# Nanobody mutations against a Bacillota dTTP/UTP pyrophosphatase

Target, dTTP/UTP pyrophosphatase: MKIILASNSPRRKELLQQVGIDFEVQAANVEEVTDKTKPDEVVVDLSLLKAKAIADKNPGRVVLAADTVVAYDGKILGKPKDEKDAFLMLSRLSGNTHQVYTGVAIVDETGNINTFAECTEVVMYENSPELIKKYIATGEPMDKAGAYGIQGKGAVLVKEIKGDYNNVVGLPLAKVYRSL

Starting nanobody, numbered sequentially: QVQLQESGGGLVQAGGSLRLSCAASGRTISIYSMGWFRKAPGKEREFVAAILSSSGSTYYADSVKGRFAFSRDNAKNTVYLQMNSLKPEDTAVYYCVAILGPLISVKSEGQYDYWGQGTQVTVSS

Backbone model:
Amino acid sequence: MKIILASNSPRRKELLQQVGIDFEVQAANVEEVTDKTKPDEVVVDLSLLKAKAIADKNPGRVVLAADTVVAYDGKILGKPKDEKDAFLMLSRLSGNTHQVYTGVAIVDETGNINTFAECTEVVMYENSPELIKKYIATGEPMDKAGAYGIQGKGAVLVKEIKGDYNNVVGLPLAKVYRSL
Amino acid sequence: QVQLQESGGGLVQAGGSLRLSCAASGRTISIYSMGWFRKAPGKEREFVAAILSSSGSTYYADSVKGRFAFSRDNAKNTVYLQMNSLKPEDTAVYYCVAILGPLISVKSEGQYDYWGQGTQVTVSS
Repeated sequence: MKIILASNSPRRKELLQQVGIDFEVQAANVEEVTDKTKPDEVVVDLSLLKAKAIADKNPGRVVLAADTVVAYDGKILGKPKDEKDAFLMLSRLSGNTHQVYTGVAIVDETGNINTFAECTEVVMYENSPELIKKYIATGEPMDKAGAYGIQGKGAVLVKEIKGDYNNVVGLPLAKVYRSL
Repeated sequence: QVQLQESGGGLVQAGGSLRLSCAASGRTISIYSMGWFRKAPGKEREFVAAILSSSGSTYYADSVKGRFAFSRDNAKNTVYLQMNSLKPEDTAVYYCVAILGPLISVKSEGQYDYWGQGTQVTVSS
């Protein structure tokens, strides 16, 4: 059965394709803002907001939505505003451990809702200002929470992880698969 | 860089009204999401209201919803918090806050990069 992916994320599309899930894309045109403050609650609420928006337009269809944030030092780090902000974000994460939270919302054919959040710890190398500037110059940081992508050129910044790698990429793929 | 200056605080009787102003300088407020936080004696700093740059949507703490109204005047580079039906528990220092770019969690004070100095509001019984 073909599901609806409520995301334009190329990484989420690639992950679903990797495991043979048949899907079509319908991006939710909703303002992605929440009154939650805890990272696990934030990503669940935002995922649910997107999933409901698409499910309302598509009765009887399975809808999958997700949302990813980086959490460090009591702050949620979104996408960088500009290259200066990307440099500040990556400098803060450099040599430190942060958490990546991805929330998932699944609306089934009958309208029942399943939500969860997955947390992965990420440890970065001490990354020199020169390496960080070189990475930012690729443009890769600008559409990613925390200003980096573990799957792409940002792989060189990361020392190790504890948890689900695909969660850091943008979707806790095995758990999602088992929930469909 | 935006700089924020609050005004309009003062002493008011319970049931009364005040309008707080936050004048911005250095940059136009139209590109910023703006908010108000307050700090009462012996309490943690708490969210009051926010207005998003992208949509103009407003968000309010449950304790002030229906009583407070947040608005923006781009021509004057100023935002306003109209506070009606004031209660003694509204007594606090009120801070105007701003962020350039995406705002994800409106109630998280760590999301806001720019803070004014605060203005005192005192509501007497």

All structures and outcomes here are computed predictions, untested by experiment.

## The first half of CDR3

Problem: What does L103A do to the starting nanobody, the first parent?

Solution: It ranks far worse. Binder L103 only grazes target E32 and V33, yet with alanine there is no reliable bound structure. Such faint contacts do not explain the loss, though leucine may help shape CDR3. The parent stays, as it does whenever a variant fails to rank better.

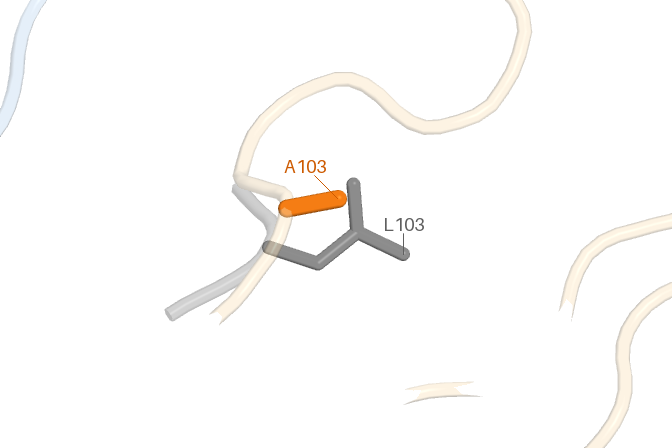
L103A, with no target residue near enough to draw; close-ups show old side chains gray, new ones orange and target residues blue. These views use one predicted model apiece and draw its polar contacts as dashes; the discussion ignores those that don't recur across predictions.

Problem: How does L100D+L103G fare in CDR3?

Solution: The calculation strongly disfavors it. Binder L100 lightly touches target K81, but the variant cannot be placed with confidence. Shortening L103 again could account for this, so the aspartate cannot be judged separately.

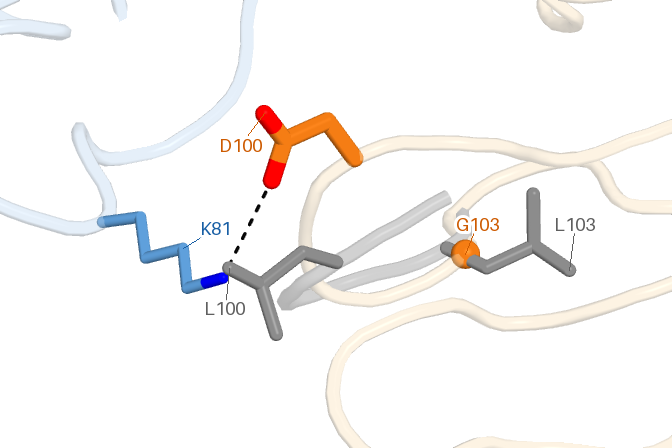
L100D+L103G beside target K81.

Problem: What happens with G101S, in the same loop?

Solution: Predicted affinity increases. Glycine only brushes target K81, whereas serine rests against it and hydrogen bonds to target D85. Binder L100 also settles against K81, and binder Y59 gains a hydrogen bond to target E31. A small hydroxyl plausibly suits this charged patch. The variant becomes the parent.

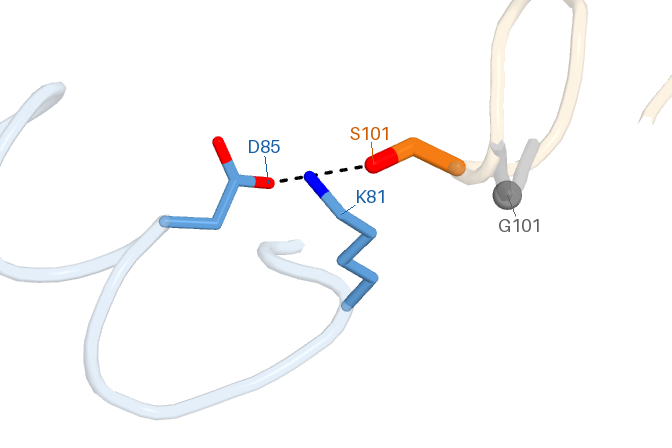
G101S with target K81 and D85.

Problem: What follows from Y32F+L100N, in CDR1 and CDR3?

Solution: The pair ranks better. Neither aromatic at binder position 32 keeps a steady contact, and N100 only skims target K81 and D85, where leucine lay against K81. The gains appear elsewhere: the binder's I31 backbone hydrogen bonds to K81, its P102 leans on K81, and its S108 meets target T37. The loops may settle differently, but neither mutation can be credited alone. Both carry forward.

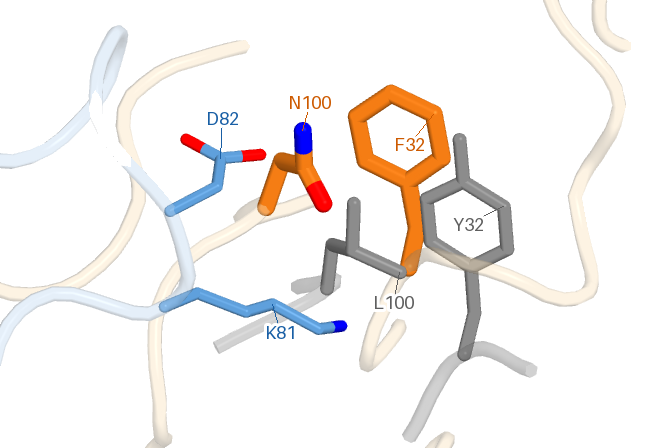
Y32F+L100N near target K81 and D82.

## The middle of CDR3 and its surroundings

Problem: How does the interface respond to I104T in CDR3?

Solution: Predicted affinity decreases sharply. Threonine keeps the backbone-to-backbone hydrogen bond with target T34, but three other bonds vanish: binder I31 to target K81, binder S101 to target D85, and binder G110 to target K75. Nonpolar target residues, including V42, L46 and V69, lie nearby, and the shorter threonine may fill that space poorly.

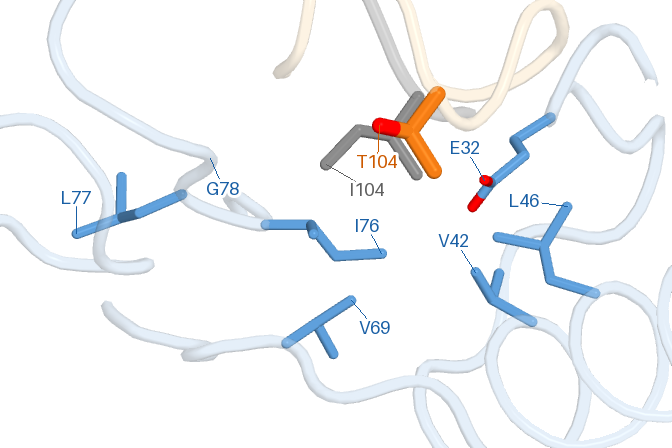
I104T among target V42, L46, V69, I76 and L77.

Problem: Where does I104Q+K107H rank?

Solution: It ranks far worse. Q104 keeps the backbone bond to target T34 and reaches target L46, while H107 adds target T37 to the lysine's contact with target D35. However, the nanobody shifts, losing the hydrogen bonds from its I31 and S101 and the contact between its P102 and target K81. The local gains apparently do not repay those losses.

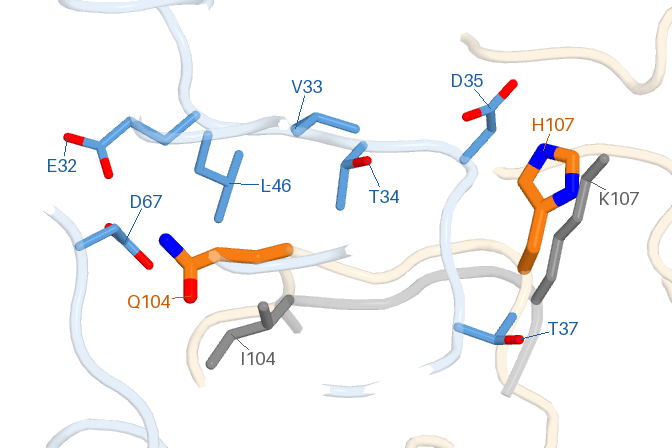
I104Q+K107H with target T34, D35, T37 and L46.

Problem: What is the effect of L103I+K107W?

Solution: This variant is heavily disfavored by the calculation. No dependable complex emerges. Isoleucine changes the branching at binder position 103, by target E32 and V33, while tryptophan puts a bulky neutral ring where lysine met acidic target D35. Either could be responsible.

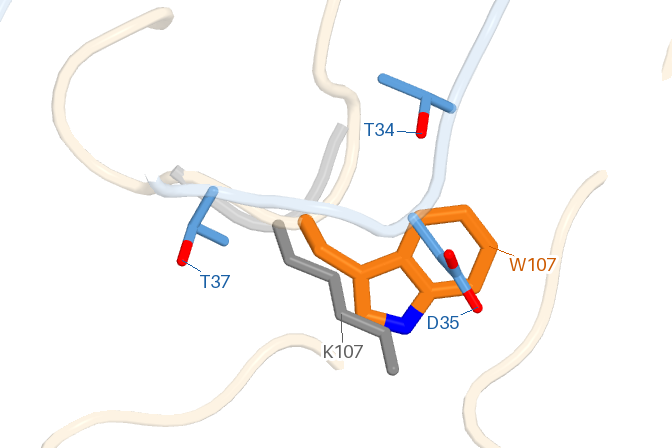
K107W beside target T34, D35 and T37.

Problem: What comes of L52Y+G110H, in CDR2 and CDR3?

Solution: Predicted affinity decreases greatly. Y52 lies against target E31 and V33, as leucine does. H110 keeps the glycine's backbone bond to target K75 and adds contact with target G74. With the old contacts retained, the interface offers no clear explanation.

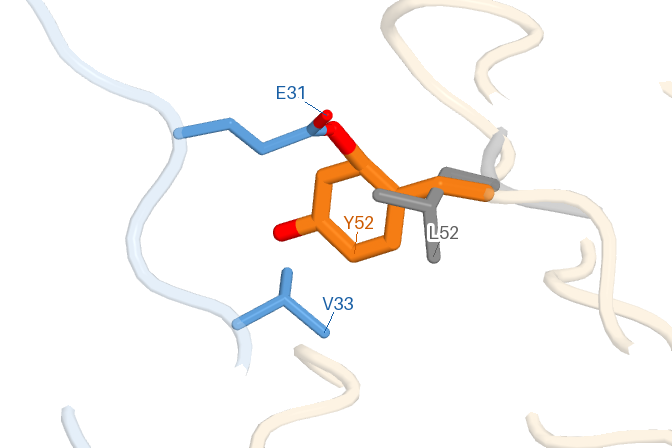
L52Y with target E31 and V33.

Problem: How does S105G change the prediction?

Solution: The variant ranks much worse. Binder S105 hydrogen bonds to the backbone of target K36, and with glycine the nanobody has no trustworthy placement. Losing the hydroxyl and loosening the chain probably both matter, since binder I104 and V106 on either side pair their backbones with target T34.

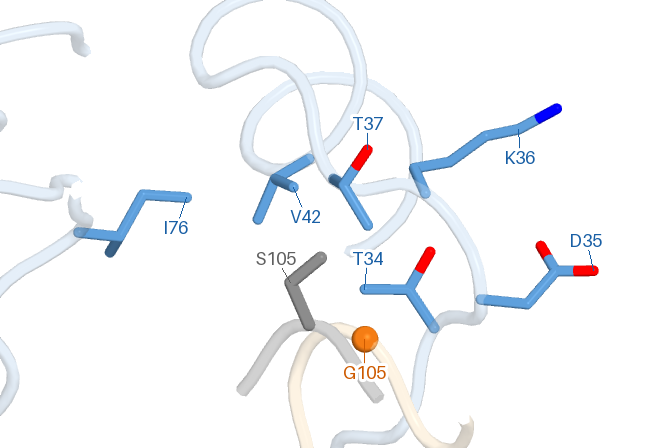
S105G near target T34, D35, K36 and T37.

## CDR1 and the flanks of CDR3

Problem: What does S33D+P102K bring to CDR1 and CDR3?

Solution: It is favored by the calculation. Binder S33 has no steady contact, while D33 just reaches target K81. K102 touches K81 more lightly than proline does. Attraction between the new aspartate and K81 is plausible, but no salt bridge appears, and the two contributions are not separated. This variant is the new parent.

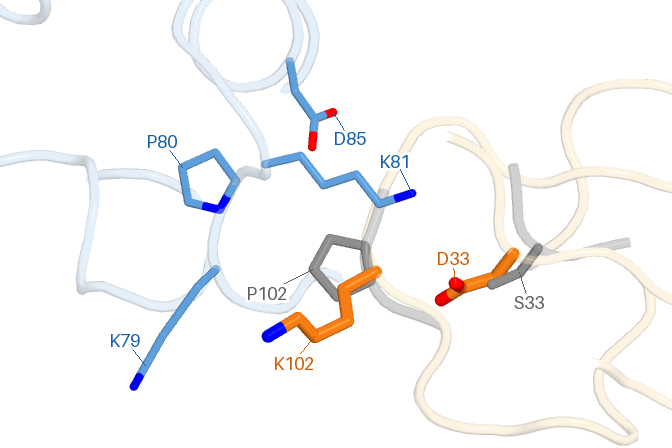
S33D+P102K near target K79, P80, K81 and D85.

Problem: How does D33S+G110S compare with the parent?

Solution: It ranks worse. Restoring serine at binder position 33 removes the light contact with target K81. S110 keeps the backbone bond to target K75 and adds a hydrogen bond to the backbone of target G74. Either the aspartate is useful or position 110 prefers glycine, and possibly both.

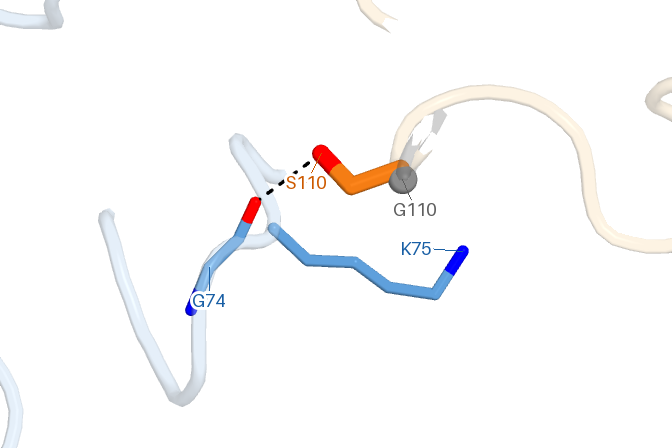
G110S with target G74 and K75.

Problem: What happens to CDR3 with N100L+Q111Y?

Solution: Predicted affinity decreases steeply. Binder N100 grazes target K81, D85 and L88, and binder Q111 hydrogen bonds through its backbone to target K75 and through its side chain to the backbone of target I76. The variant yields no credible complex. Earlier parents accommodate L100, so suspicion falls on replacing the glutamine amide with a ring.

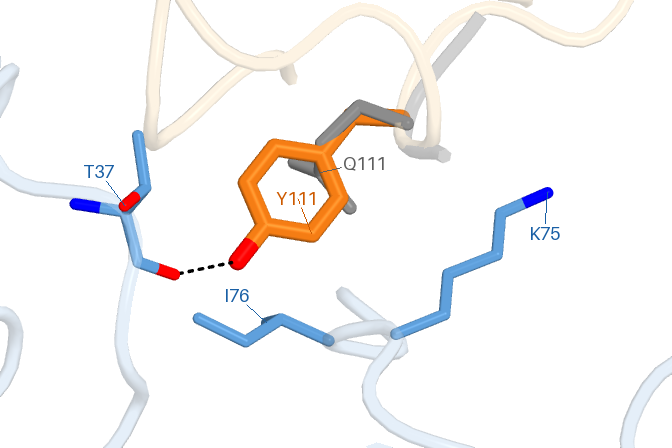
Q111Y beside target T37, K75 and I76.

Problem: How is S101L+S105K scored?

Solution: The calculation disfavors it by a wide margin. The binder's two serine hydroxyls, which bond to target D85 and the backbone of target K36, give way to much larger groups, and the binding position becomes uncertain. Crowding or the lost bonds could be the cause.

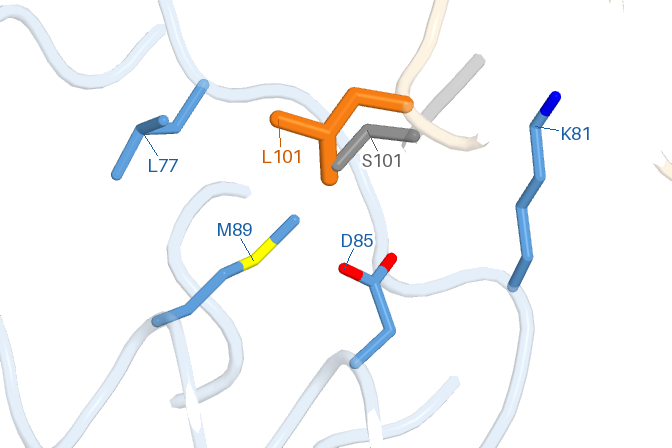
S101L among target L77, K81, D85 and M89.

## CDR2 and the target's 74–85 stretch

Problem: What does S53Q do in CDR2?

Solution: The ranking is essentially unchanged. Serine and glutamine both make only glancing contact with target K81, which suggests spare room but little to gain. The parent keeps S53.

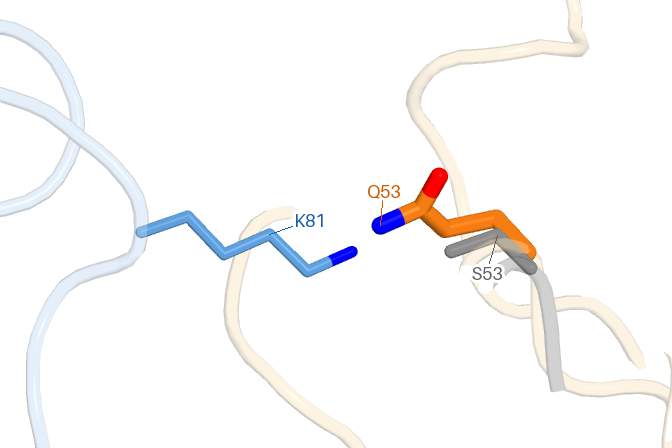
S53Q near target K81.

Problem: What results from I104Q+D113Q in CDR3?

Solution: Predicted affinity stays about level. The nanobody shifts, and Q104, still paired with target T34, meets target L46 and hydrogen bonds to target D67 and the T68 backbone. Q113 trades the aspartate's salt bridge with target K75 for hydrogen bonds to target K79 and K81. Binder K102 gains a salt bridge with target E32 but approaches the like charge of target K50.

Binder S105 gains a bond to the T34 backbone, while binder Y59, S101 and G110 lose theirs to the target. Gains and losses seem to cancel, so glutamine can serve at position 104 in some settings. Neither mutation is kept.

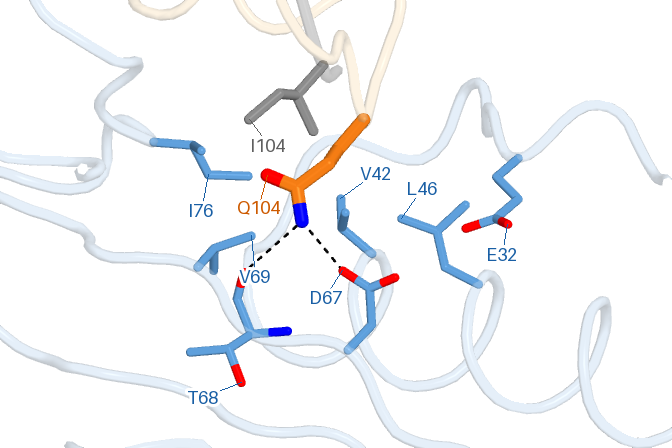
I104Q with target L46, D67 and T68.

Problem: What happens on making the reversion S101G?

Solution: It ranks about the same. The serine's bond to target D85 goes, and the glycine backbone bonds to target K81 instead. The earlier advantage of serine thus appears to depend on the surrounding residues. The parent retains S101.

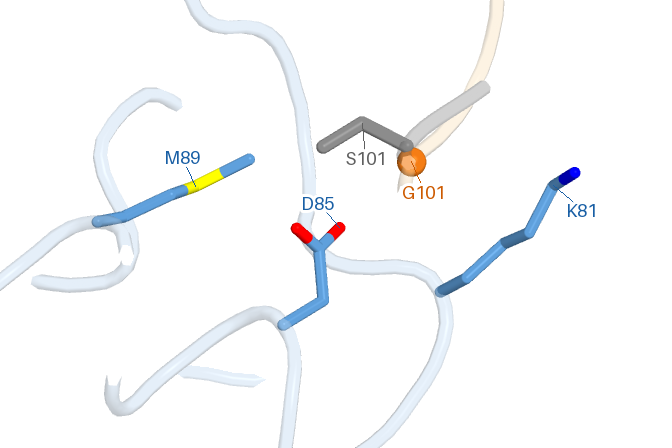
S101G with target K81, D85 and M89.

Problem: How does L52P+Q111L fare?

Solution: It ranks far worse. Binder L52 rests on target V33, whereas proline merely brushes target E31. L111 lies against target I76 but loses the glutamine's bonds to K75 and I76, and binder S101 loses its bond to target D85. Nonpolar contact seems a poor replacement for those bonds, though proline may also distort CDR2.

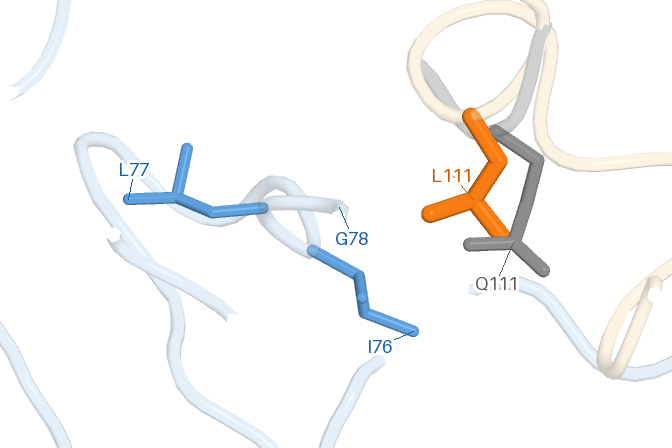
Q111L near target I76, L77 and G78, with the old binder laid onto the new pose.

Problem: What is the outcome of F32L+V106D, in CDR1 and CDR3?

Solution: Predicted affinity decreases drastically. Binder F32 only skims target K81, while binder V106 pairs its backbone with target T34 and sits against target D35. The variant has no convincing bound arrangement. Repulsion between D106 and D35 is a likely cause, although F32L is not tested alone.

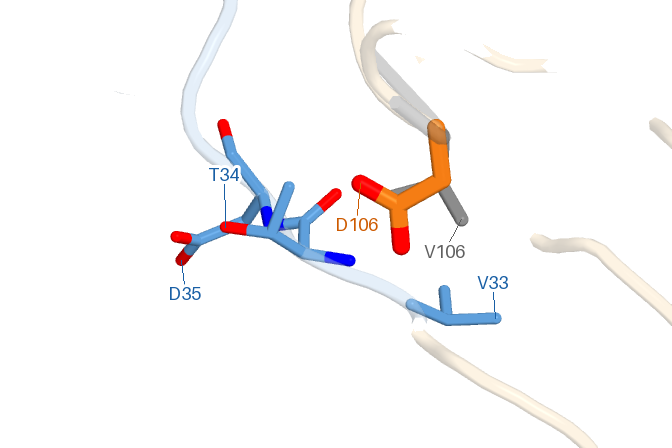
V106D near target V33, T34 and D35, with the variant laid onto the earlier design's pose.

## What this target wants

The best design carries Y32F+S33D+L100N+G101S+P102K and ranks far better than the start, with a confidently predicted interface.

Final nanobody: QVQLQESGGGLVQAGGSLRLSCAASGRTISIFDMGWFRKAPGKEREFVAAILSSSGSTYYADSVKGRFAFSRDNAKNTVYLQMNSLKPEDTAVYYCVAINSKLISVKSEGQYDYWGQGTQVTVSS

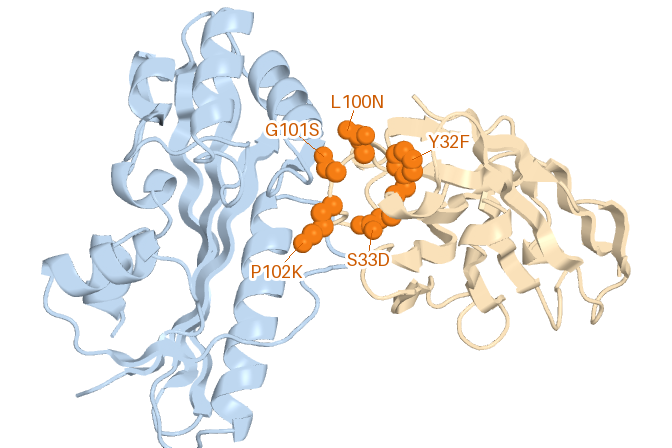
The final complex, with the target pale blue, the binder pale orange and side chains that differ from the start as orange spheres.

The predictions favor preserving the CDR3 segment that follows target T34 to K36. Binder I104 and V106 supply backbone pairing, S105 offers a small hydroxyl to the K36 backbone, and V106 and K107 lie against acidic D35. Binder L103 is worth keeping despite its faint contacts.

On one side, binder L52 and Y59 cover target V33, while the hydroxyls of binder S55, S57 and Y59 bond to target E31. On the other, binder G110, the amide-bearing Q111 and acidic D113 engage target K75 and I76. The improvements arise around target K81 and D85, where the calculation favors a small residue at binder position 101 and the pairs F32 with N100 and D33 with K102.

The clearest changes to avoid are alanine at binder position 103, threonine at 104 and glycine at 105. Evidence from paired mutations also cautions against an acid at 106, bulky residues at 101, 105 or 107, and replacing L52, G110 or Q111. Extra contacts alone do not ensure higher predicted affinity.